Scientist: A helical glycine, with no side chain to cover it, lies in the middle of this site. The target is a DUF86 domain-containing protein from Bacillota: MVKAEVLRKRLEQMNASLNKIKRYKDISLDEFISDDIIQDVVEYNLFIAINMMADIATHIVIDEQLGSVNSMGDAFEILCQKGYISKEEVSLYKNMIGFRNILSHEYVKINKELVYSVAKNNIVDFQKFILFVHENFM

The starting binder is a nanobody, numbered sequentially along its chain: QVQLVESGGGLVQPGGSLRLSCAASGFTFSDYIMTWVRQAPGKGPEWIAVIFLNGRTFRTDSTKGRFTISRDNAKNTLYLQMTSLKPEDTALYYCAKIDTDDSSEFYRGPGTQVTVSS

Colleague: The structures and outcomes here are all computed rather than measured, so real binding may differ.

Scientist: Is changing binder Asp101 to Ser and Ser103 to Arg harmful or helpful?

Colleague: Neither, by prediction, so the start remains the baseline. In CDR3, Asp101 rests against target Ser71 and makes a backbone hydrogen bond to target Asn101. Serine only grazes them, and position 103 stays peripheral. Those contacts seem dispensable in this pairing.

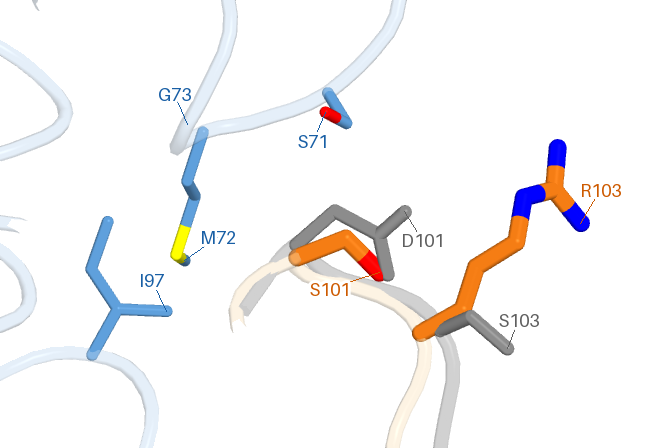
Asp101 to Ser and Ser103 to Arg, with old side chains gray, new ones orange, and target Ser71, Met72, Gly73 and Ile97 blue. In every panel, a dashed line is a polar contact in that particular model; only those that persist from model to model count as bonds in the text.

Scientist: I'm thinking about binder Phe52 to Val. Worth it?

Colleague: Probably not; binding is predicted to fall sharply. This CDR2 ring lies against target Asn95 and Leu114. With valine the binder has no reliable placement, perhaps because the short side chain cannot span the two.

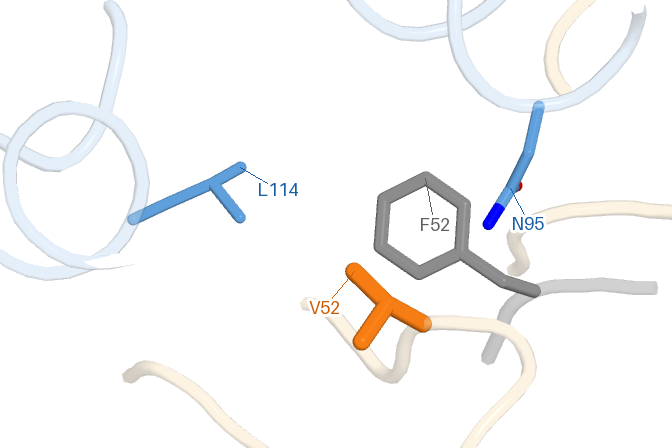
Phe52 to Val, beside target Asn95 and Leu114.

Scientist: With binder Asp101 to Val and Phe106 to Tyr, would the complex be more or less stable?

Colleague: Less stable, as modelled. Tyrosine keeps CDR3's packing on target His105 and Val108, but valine loses the hydrogen bond to target Asn101, and binder Trp47 leaves target Asn111. Neither change can be blamed alone.

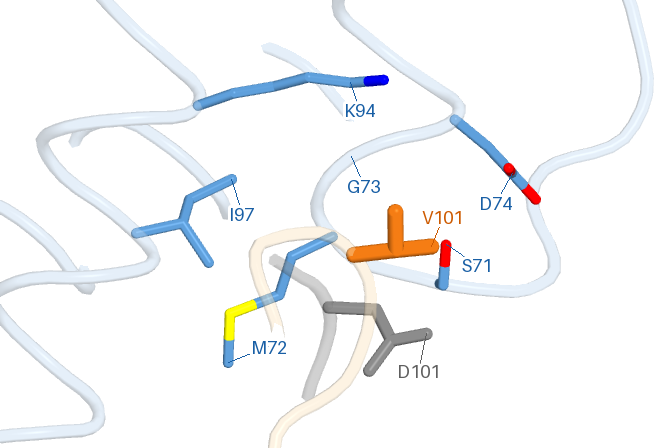
Asp101 to Val, near target Ser71, Met72 and Gly73.

Scientist: Should a binder with Leu53 to Ile and Ile98 to Phe bind worse than the baseline?

Colleague: Yes, far worse in the prediction, with no dependable arrangement. CDR2's Leu53 fits against target Ser91, Lys94 and Asn95, while CDR3's Ile98 covers target Gly98 and Ile102. Both replacements are hydrophobic, so shape probably matters at one or both.

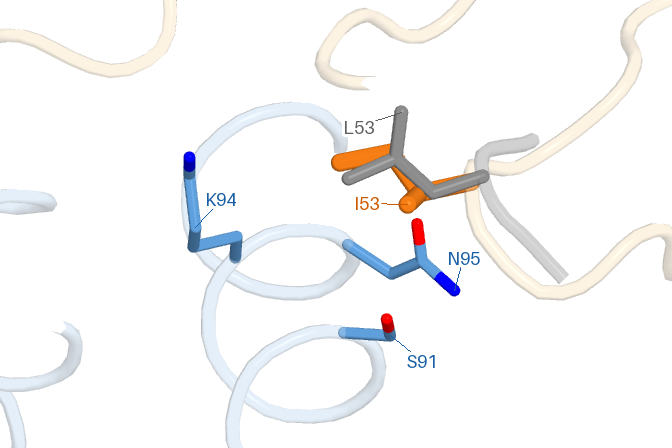
Leu53 to Ile, beside target Ser91, Lys94 and Asn95.

Scientist: Does binder Asp99 to Asn hurt or help?

Colleague: Neither, apparently; predicted binding is similar. This CDR3 residue loses its charge but keeps its backbone hydrogen bond to target Asn101. Binder Pro45 also meets target Tyr107, without evident benefit.

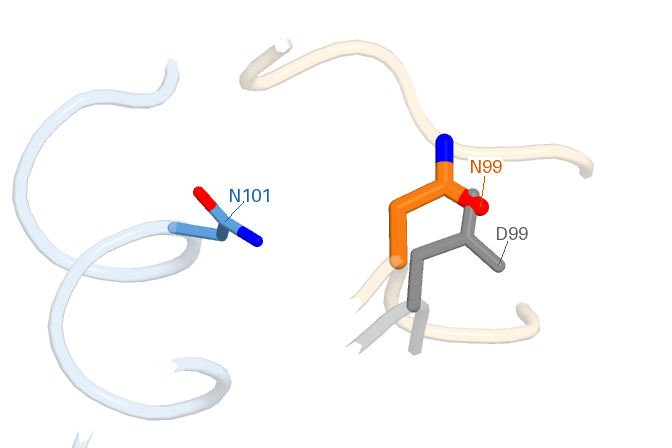
Asp99 to Asn, beside target Asn101.

Scientist: Is binder Ile33 to Ser worth making?

Colleague: Probably not; a large loss is predicted. In CDR1, Ile33 lies on target Gly98, and with serine no convincing complex emerges. Glycine leaves room on the helix surface that a small polar side chain probably cannot fill.

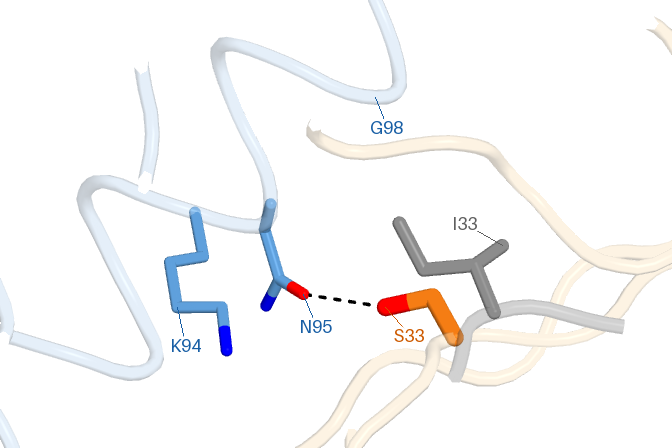
Ile33 to Ser, near target Lys94, Asn95 and Gly98.

Scientist: Would binder Asp101 to Pro make the complex more or less stable?

Colleague: Much less stable, by prediction. Aspartate's contacts with target Ser71 and Asn101 give way to an uncertain placement. Proline lacks a backbone NH and restricts the chain, which may distort CDR3.

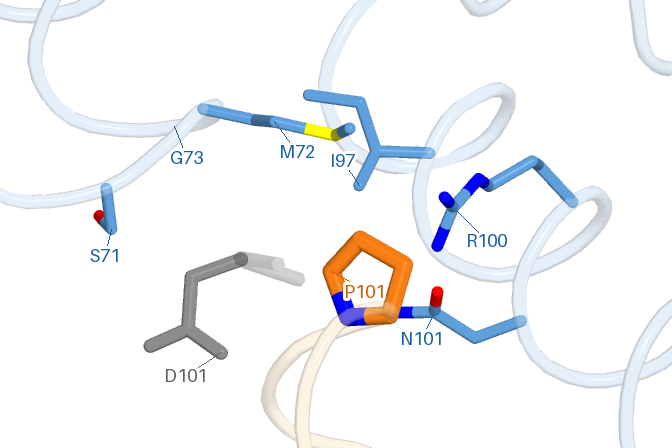
Asp101 to Pro, overlaid on the earlier design's pose, near target Ser71, Arg100 and Asn101.

Scientist: Should binder Asn54 to Arg weaken binding?

Colleague: No, it is expected to stay about the same. This CDR2 asparagine only brushes target Asn95, whereas arginine reaches target Glu88 and Ser91. Even with opposite charges meeting, added contact need not bring a gain.

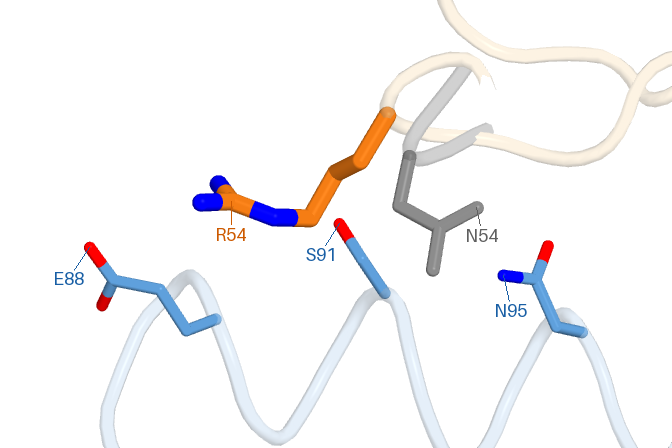
Asn54 to Arg, with target Glu88, Ser91 and Asn95.

Scientist: Are binder Asn54 to Asp and Asp101 to Asn harmful or helpful together?

Colleague: Harmful, the prediction suggests. Position 54 still just skims target Asn95. The new asparagine stays on target Ser71 but loses the bond to target Asn101, and binder Trp47 loses target Asn111 and Leu114. The cost may therefore extend into the framework.

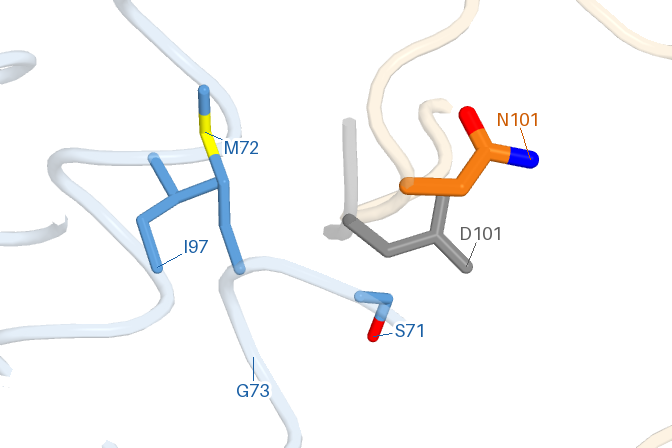
Asp101 to Asn, near target Ser71, Met72 and Gly73.

Scientist: What about binder Asp99 to Ala? Worth it?

Colleague: Probably, yes. A gain in binding is predicted, and this becomes the baseline. The backbone bond to target Asn101 survives, and binder Asp102 gains packing on target Ser71. Since asparagine makes little difference, alanine's small size may matter more than removing the charge.

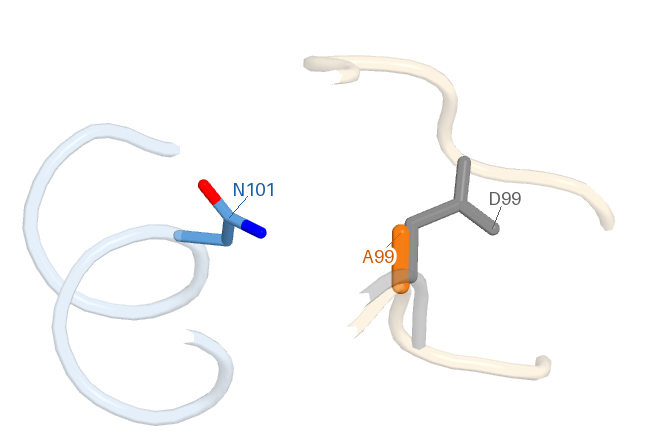
Asp99 to Ala, beside target Asn101.

Scientist: If Phe52 to Trp and Asn54 to Asp go into the binder, is the complex more or less stable?

Colleague: More stable, as modelled, and both join the baseline. Phe52 in the preceding baseline packs only against target Asn95; the larger indole also reaches target Phe99 and Leu114, plausibly burying more hydrophobic surface. Asp54 now hydrogen bonds to target Asn95, so either change could contribute.

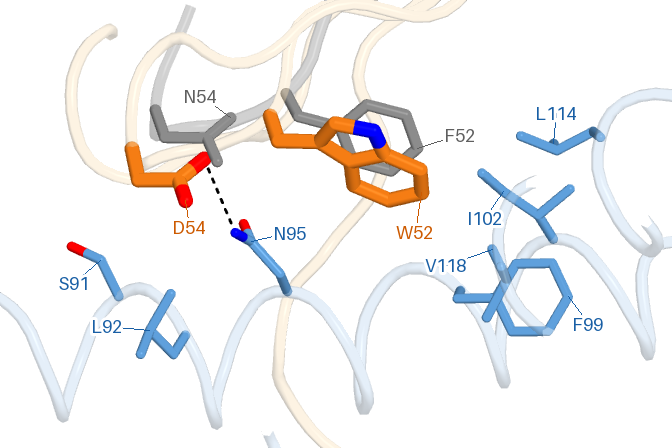
Phe52 to Trp and Asn54 to Asp, with target Asn95, Phe99 and Leu114.

Scientist: Should a binder with Trp52 to Phe and Phe58 to His bind worse than that baseline?

Colleague: Yes, weaker binding is predicted. Position 52 loses target Phe99. Also in CDR2, Phe58 spans target Asn111, Glu113, Leu114 and Ser117, while the more polar histidine retains only Leu114. Both rings shrink, and their effects cannot be separated.

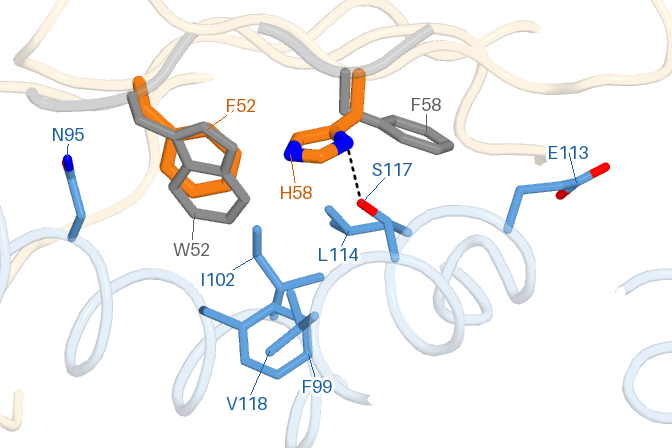
Trp52 to Phe and Phe58 to His, with target Phe99, Glu113, Leu114 and Ser117.

Scientist: Is binder Glu105 to Asp harmful or helpful?

Colleague: Neither, as computed, so glutamate stays. Neither acid makes lasting contact with the target from this CDR3 position. Binder Asp102 gains a hydrogen bond to the backbone of target Met72, to little effect.

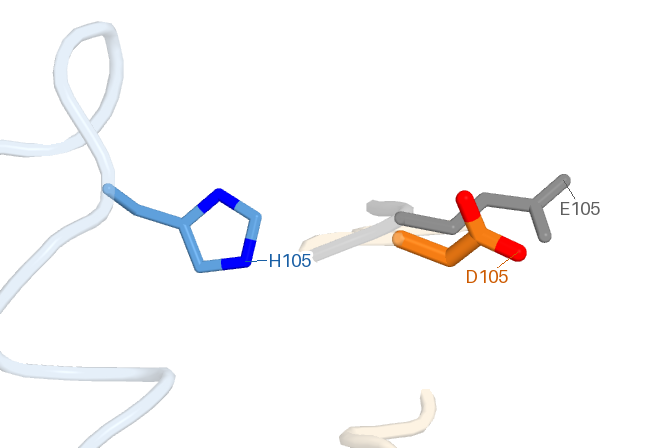
Glu105 to Asp, near target His105.

Scientist: I'm considering binder Arg56 to Val. Is it worthwhile?

Colleague: Probably, yes; predicted binding improves, making this the baseline. CDR2 gives up a salt bridge to target Asp125, and valine has no persistent target contact. However, binder Trp47 gains target Ile110, and binder Val50 gains target Leu114. The neighbouring hydrophobic surfaces may settle together better.

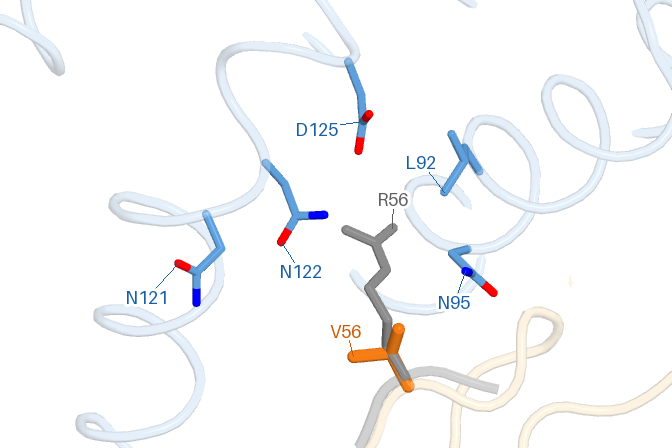
Arg56 to Val, near target Asn121, Asn122 and Asp125.

Scientist: With binder Trp52 to Val, does the complex gain or lose stability?

Colleague: It is predicted to lose a great deal. Valine keeps target Asn95 but misses Phe99 and Leu114. Binder Val50's packing and Asp54's hydrogen bond also disappear, suggesting that the ring supports its neighbours.

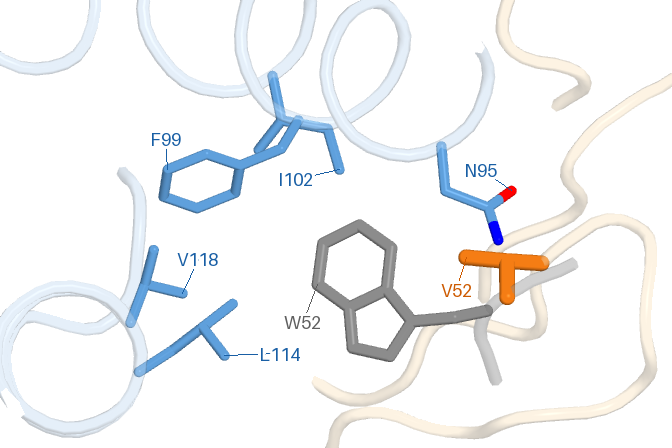
Trp52 to Val, with target Asn95, Phe99 and Leu114.

Scientist: Should binder Thr100 to Trp leave binding weaker than the baseline?

Colleague: Yes, much weaker, by prediction. Tryptophan keeps threonine's contact with target Lys94 and adds Ile97, but binder Asp102 loses target Ser71. Bulk may displace CDR3, though the contacts hardly explain so large a drop.

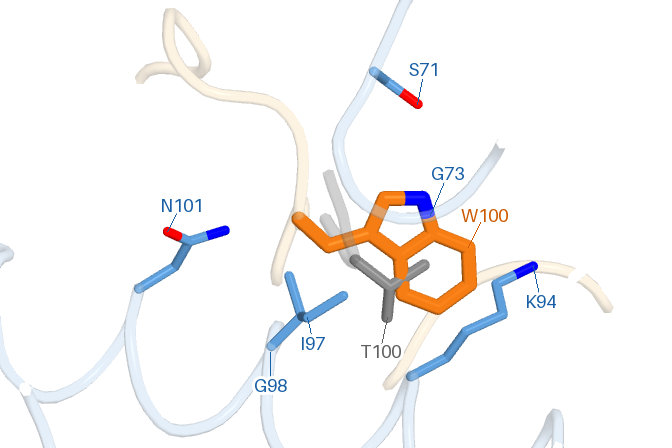
Thr100 to Trp, near target Ser71, Lys94 and Ile97.

Scientist: Do binder Asp101 to Leu and Ser103 to Arg hurt or help?

Colleague: They hurt, according to the prediction. Leucine trades the bond to target Asn101 for backbone bonds with target Ser71 and Met72, and lies against Gly73 and Lys94. Binder Arg103 finds no steady partner, and binder Asp102 leaves target Ser71. The loop seems to rearrange unfavourably despite its new contacts.

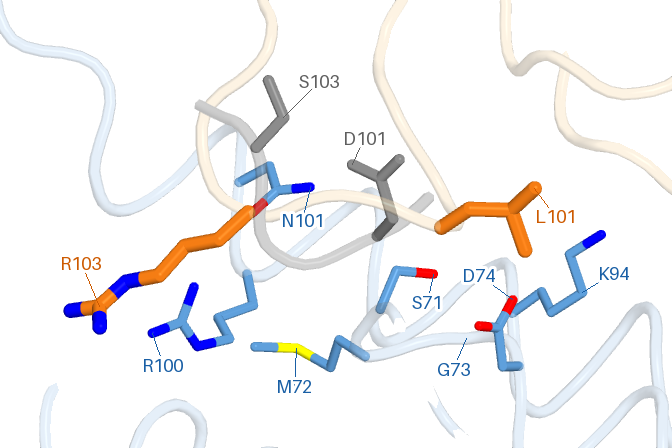
Asp101 to Leu and Ser103 to Arg, with target Ser71, Met72, Lys94 and Asn101.

Scientist: Which design comes out best overall?

Colleague: The one carrying Phe52 to Trp, Asn54 to Asp, Arg56 to Val and Asp99 to Ala. Its interface is confidently modelled, and it is predicted to bind far better than the start: QVQLVESGGGLVQPGGSLRLSCAASGFTFSDYIMTWVRQAPGKGPEWIAVIWLDGVTFRTDSTKGRFTISRDNAKNTLYLQMTSLKPEDTALYYCAKIATDDSSEFYRGPGTQVTVSS

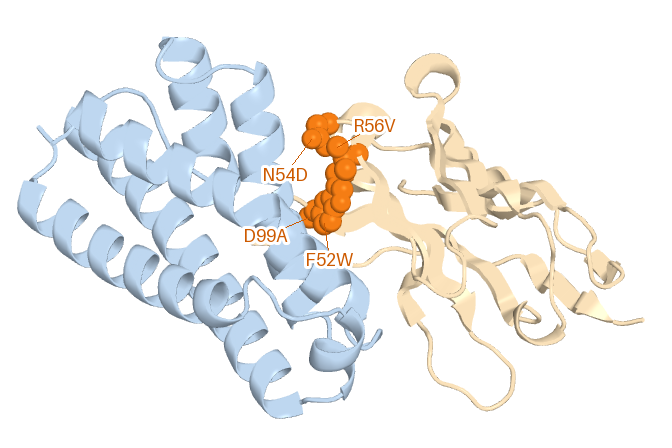
The final complex, with the target pale blue, the binder pale orange, and side chains differing from the start as orange spheres.

Scientist: So what does this target want from a binder?

Colleague: The predictions favor hydrophobic cover for its helices. That means an aromatic ring at binder position 52, best as tryptophan reaching target Phe99 and Leu114, alongside binder Asp54 bonding to target Asn95. They favor keeping binder Ile33 over target Gly98 and, on the weaker evidence of paired changes, binder Leu53, Phe58 and Ile98. Binder Val37, Pro45, Trp47 and Phe106 surround target Val108, though none is changed alone.

In the binder's CDR3, they favor alanine at 99 with its backbone bond to target Asn101, threonine at 100 and aspartate at 101, where serine is tolerated alongside Arg103. At 56, valine is preferred to arginine despite the lost salt bridge. The clearest things to avoid are valine at 52, serine at 33, tryptophan at 100, proline at 101, and isoleucine at 53 combined with phenylalanine at 98.